The binder, a nanobody, covers a patch of Immunity protein 22 from Pseudomonadota made of strands, helices and neighbouring loops, where aromatic and aliphatic side chains lie among charged ones. All structures and binding outcomes here are computed predictions, not measurements.

Target: MNKIDYSDDDDFYDQGFEHKGFVSIWIGLSNDKTDMDIDVLQNLCGVGYYELNNQEINHLDFGLVPIDFLIKDLSYSDTFVDHFMHYSRLKGIDHGRWIIAQYDFKYDPLKIKRPIQNDPIFIGYFHYLTME

Starting binder: EVQLQESGGGLVQAGGSLRLSCAASGSIADVQFLGWYRQAPGKQREVVAVISKSGSTLYVDSVKGRFTISRDNAKNTVYLQMNSLKPEDTAVYYCNVQLRATSFLSEWGKGTLVTVSS

Numbering runs sequentially along each chain, without an antibody scheme. Every change is in the binder.

## Mutant 1: positions 52 and 54

Relative to the starting binder, changing serine 52 to tryptophan and serine 54 to aspartate is predicted to make binding far worse. Both CDR2 serines originally hydrogen-bond to target Asp73, and Ser52 also touches target Phe69. The mutant cannot be placed reliably, so crowding by tryptophan and repulsion between aspartates are only plausible explanations.

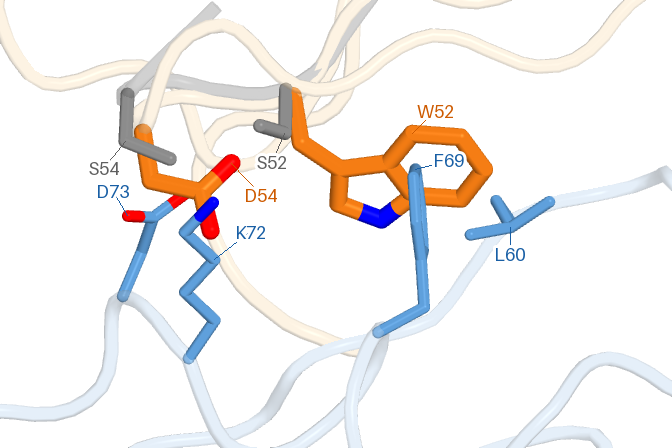
Serine 52 to tryptophan and serine 54 to aspartate, overlaid on the earlier pose near target Phe69 and Asp73, with old side chains gray, new ones orange and target residues blue. Each close-up shows one of several predicted models, with close polar atoms joined by dashes; only those that persist from model to model count as bonds in the text.

## Mutant 2: positions 28 and 98

Bearing isoleucine 28 to threonine and glutamine 98 to serine, the binder is predicted to bind more strongly. Position 28 in CDR1 makes no consistent contact either way. In CDR3, Gln98 hydrogen-bonds to target His59, whereas Ser98 lies against that histidine and bonds to its backbone. Binder Ala101 gains a backbone hydrogen bond with target Ile57. The shorter serine may let CDR3 settle closer, though neither change is tested alone. Both enter the running best.

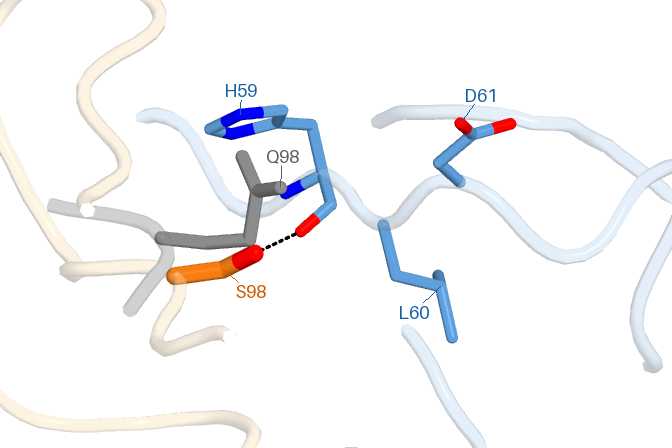
Glutamine 98 to serine beside target His59, Leu60 and Asp61.

## Mutant 3: position 33

After changing phenylalanine 33 to leucine, the predicted affinity is lower. This CDR1 ring spans target Asn58, His59, Leu60 and Phe69, while leucine reaches only the last two. Being hydrophobic is apparently not enough without the ring's breadth.

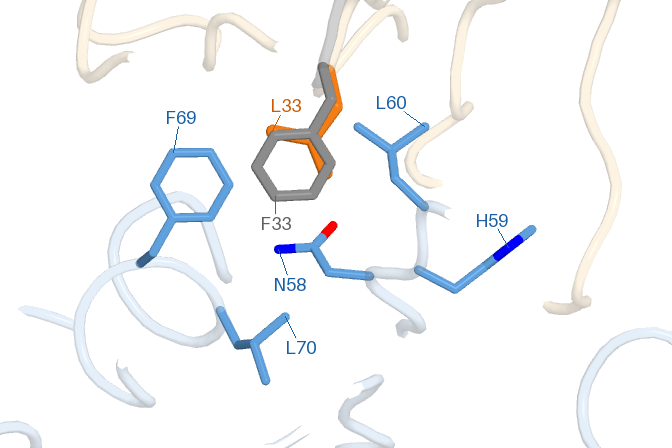
Phenylalanine 33 to leucine among target Asn58, His59, Leu60 and Phe69.

## Mutant 4: positions 33 and 52

Relative to the running best, the mutant with phenylalanine 33 to methionine and serine 52 to arginine is modelled to bind far worse. Both original residues rest on target Phe69, and no dependable pose emerges with their replacements. Losing the ring could be responsible, as could putting a long cation near target Lys72.

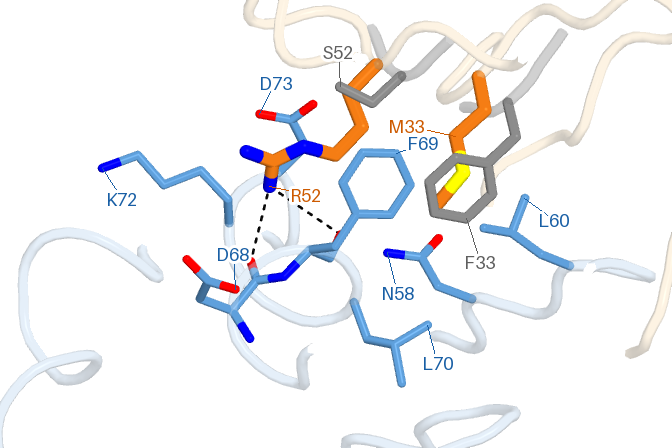
Phenylalanine 33 to methionine and serine 52 to arginine near target Phe69, Lys72 and Asp73.

## Mutant 5: position 104

With phenylalanine 104 to tyrosine, the binder is expected to bind less strongly. Phe104 in CDR3 nestles among target Thr34, Val40, Ile57, His59 and Trp98, but tyrosine keeps only His59. This largely nonpolar pocket seems to have no place for a hydroxyl.

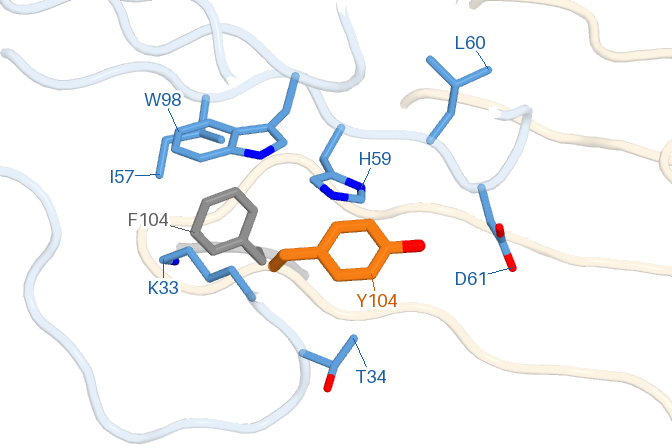
Phenylalanine 104 to tyrosine near target Ile57, His59 and Trp98.

## Mutant 6: position 98

After changing serine 98 to glutamate, the modelled affinity is much lower. Serine bonds to the backbone of target His59, while the glutamate mutant has no trustworthy placement. A longer, charged side chain likely fits poorly here, with target Asp61 nearby.

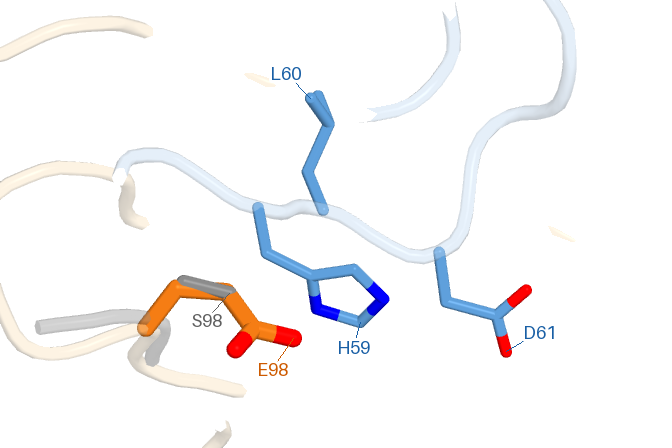
Serine 98 to glutamate beside target His59 and Asp61.

## Mutant 7: positions 53 and 58

Compared with the running best, the mutant with lysine 53 to proline and leucine 58 to tyrosine is expected to bind worse. In CDR2, proline rests on target Asp73, which lysine only grazes. Tyrosine keeps target Val65 but trades Phe62 and Phe69 for Pro66. Leaving those two rings may be the cost, though proline also restricts the backbone.

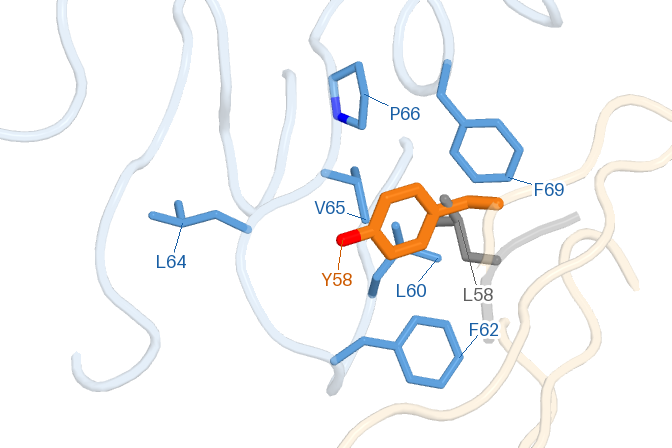
Leucine 58 to tyrosine near target Phe62, Val65, Pro66 and Phe69.

## Mutant 8: position 105

Bearing leucine 105 to phenylalanine, the binder has about the same predicted binding strength. Either CDR3 side chain just brushes target His59, so the ring appears to add little. The running best keeps leucine.

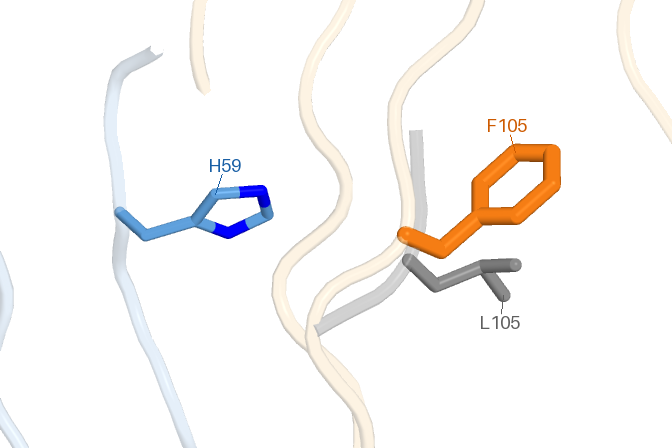
Leucine 105 to phenylalanine beside target His59.

## Mutant 9: positions 54 and 100

After changing serine 54 to asparagine and arginine 100 to phenylalanine, the computed affinity is far lower. Binder Ser54 hydrogen-bonds to target Asp73. Arg100 in CDR3 forms a salt bridge with target Glu56 and hydrogen-bonds to target Ser75 and the Asp73 backbone. A phenyl ring cannot make those bonds, but the mutant's pose is uncertain and either change may contribute.

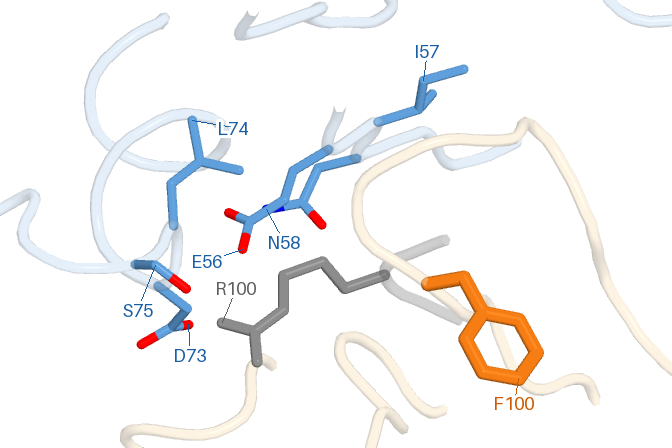
Arginine 100 to phenylalanine, overlaid on the earlier pose near target Glu56, Asp73 and Ser75.

## Mutant 10: positions 33 and 100

Relative to the running best, changing phenylalanine 33 to threonine and arginine 100 to valine is expected to weaken binding greatly. Of the ring's partners, threonine retains only target Leu60. Valine still touches target Glu56 but loses the salt bridge and hydrogen bonds. Both losses plausibly matter.

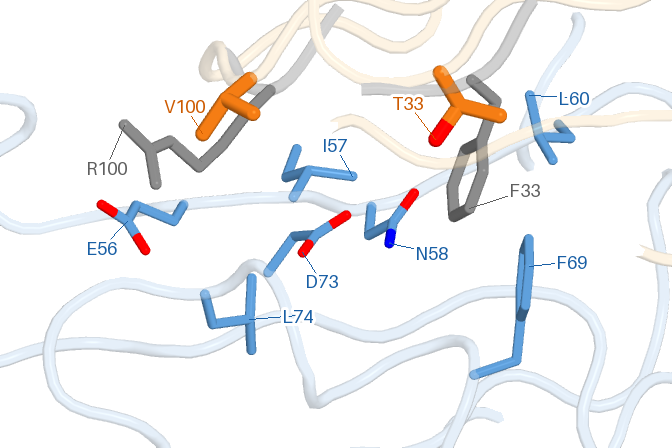
Arginine 100 to valine and phenylalanine 33 to threonine near target Glu56, Leu60 and Phe69.

## Mutant 11: positions 54 and 104

Carrying serine 54 to glycine and phenylalanine 104 to tyrosine, the binder is predicted to bind much less strongly. Glycine holds target Asp73 through its backbone alone. Tyrosine leaves the pocket to lie along target His59, Leu60 and Asp61, hydrogen-bonding to the last, while binder Ser98 loses its grip on His59. The new bonds apparently do not compensate. The drop exceeds that for tyrosine alone, suggesting that glycine contributes too.

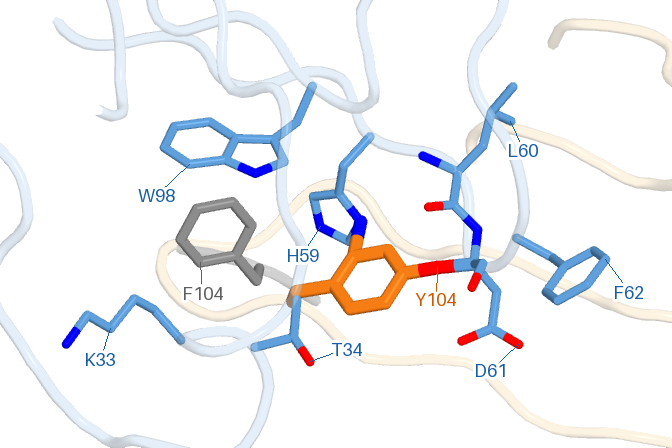
Phenylalanine 104 to tyrosine near target His59, Leu60, Asp61 and Trp98.

## Mutant 12: position 104

After changing phenylalanine 104 to valine, the expected affinity is lower. Valine touches only target His59, and the backbone bond between binder Ala101 and target Ile57 disappears. Although nonpolar, valine is presumably too short to fill the pocket.

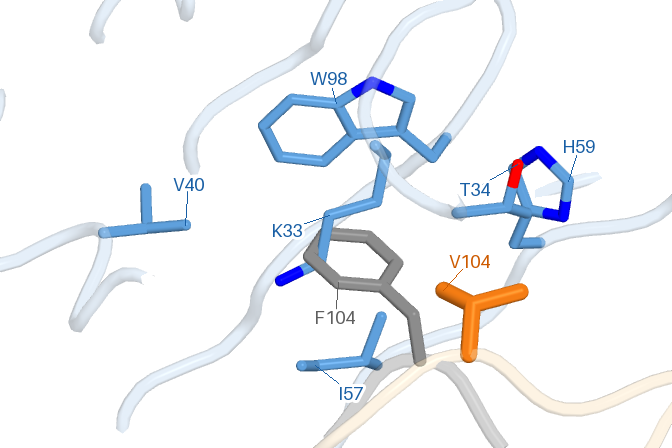
Phenylalanine 104 to valine near target Val40, Ile57, His59 and Trp98.

## Mutant 13: position 106

Against the running best, the serine 106 to glycine mutant is predicted to bind worse. This CDR3 serine only skims target His59, and glycine makes no lasting contact, which hardly explains the result. Binder Arg100 and Thr102 lose contacts with target Ser75 and Gln55 respectively, perhaps because the loop loosens.

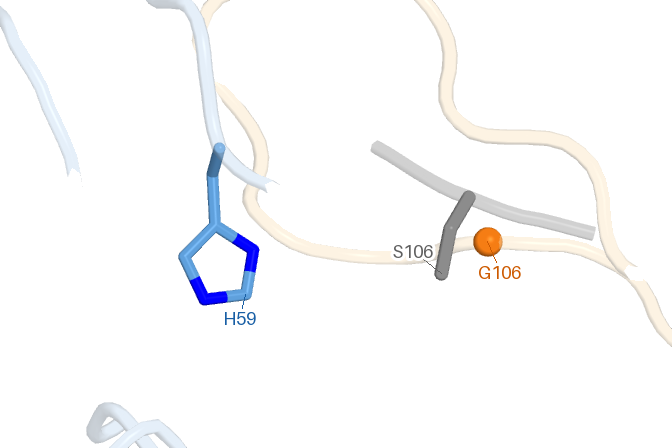
Serine 106 to glycine near target His59.

## Mutant 14: positions 56 and 101

Bearing serine 56 to aspartate and alanine 101 to glycine, the binder is modelled to bind more strongly. Asp56 in CDR2 keeps serine's contact with target Phe69 and adds a salt bridge to target Lys72. Gly101 in CDR3 preserves the backbone bond with target Ile57. The charge pair is an attractive explanation, but glycine's part cannot be separated. Both changes are carried forward.

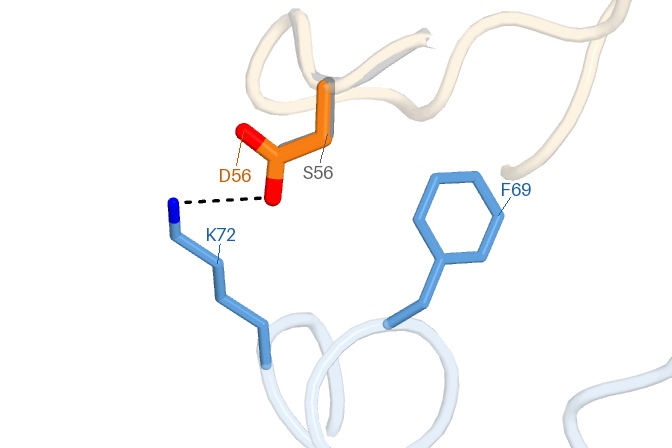
Serine 56 to aspartate beside target Phe69 and Lys72.

## Mutant 15: position 33

After changing phenylalanine 33 to tyrosine, the predicted affinity is higher. The ring still covers target Asn58, His59, Leu60 and Phe69, and now hydrogen-bonds to the Phe69 backbone. Binder Gln32 also gains contacts with target Asn58 and Asp73. Here the hydroxyl seems to find a partner without displacing the ring. Tyrosine joins the running best.

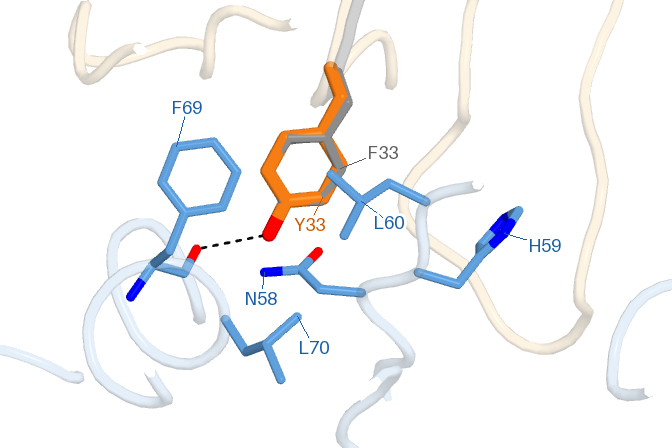
Phenylalanine 33 to tyrosine among target Asn58, His59, Leu60 and Phe69.

## Mutant 16: position 103

Relative to the running best, the serine 103 to proline mutant is expected to bind worse. Serine lightly touches target Ile57 and His59, while proline has no stable contact. Binder Arg100 loses its salt bridge to target Glu56, and binder Thr102 leaves target Leu52, suggesting that proline distorts CDR3.

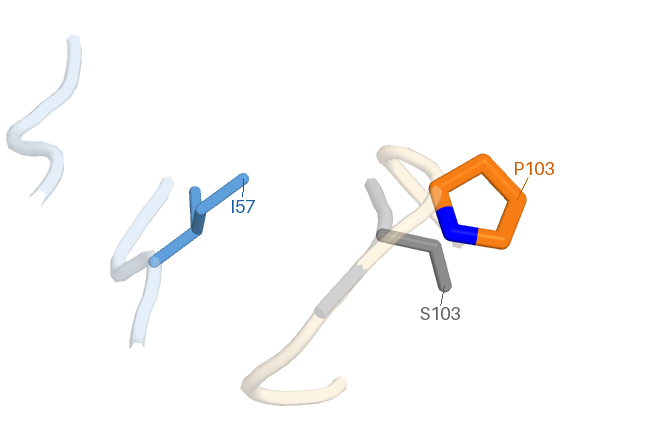
Serine 103 to proline near target Ile57.

## What this target wants

The best design overall is mutant 15, predicted to bind far better than the start, with a confidently modelled interface. It carries isoleucine 28 to threonine, phenylalanine 33 to tyrosine, serine 56 to aspartate, glutamine 98 to serine and alanine 101 to glycine.

Final binder: EVQLQESGGGLVQAGGSLRLSCAASGSTADVQYLGWYRQAPGKQREVVAVISKSGDTLYVDSVKGRFTISRDNAKNTVYLQMNSLKPEDTAVYYCNVSLRGTSFLSEWGKGTLVTVSS

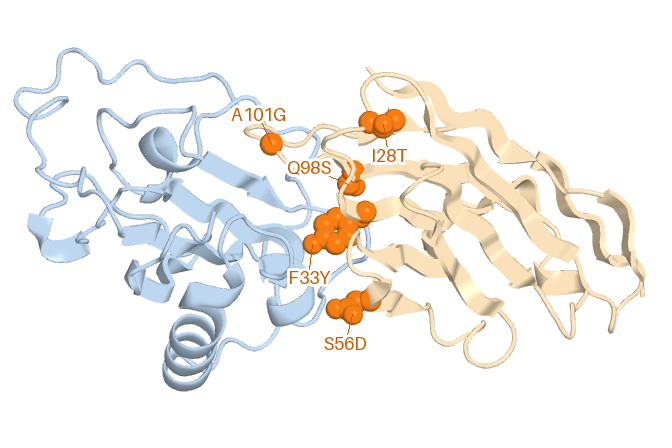
The final complex, with the target pale blue, the binder pale orange and side chains that differ from the start as orange spheres.

The predictions favor two aromatic anchors on the binder: tyrosine at 33, across target Leu60 and Phe69, and phenylalanine at 104, in the pocket by target Ile57 and Trp98. Position 98 appears to suit a small, neutral residue against target His59. On the less direct evidence of paired changes, the predictions also favor serines at 52 and 54, leucine at 58, and complementary charges, with Asp56 facing target Lys72 and Arg100 facing target Glu56. They argue against shrinking either anchor, adding a hydroxyl at 104, placing glutamate at 98, or altering the CDR3 backbone with proline at 103 or glycine at 106.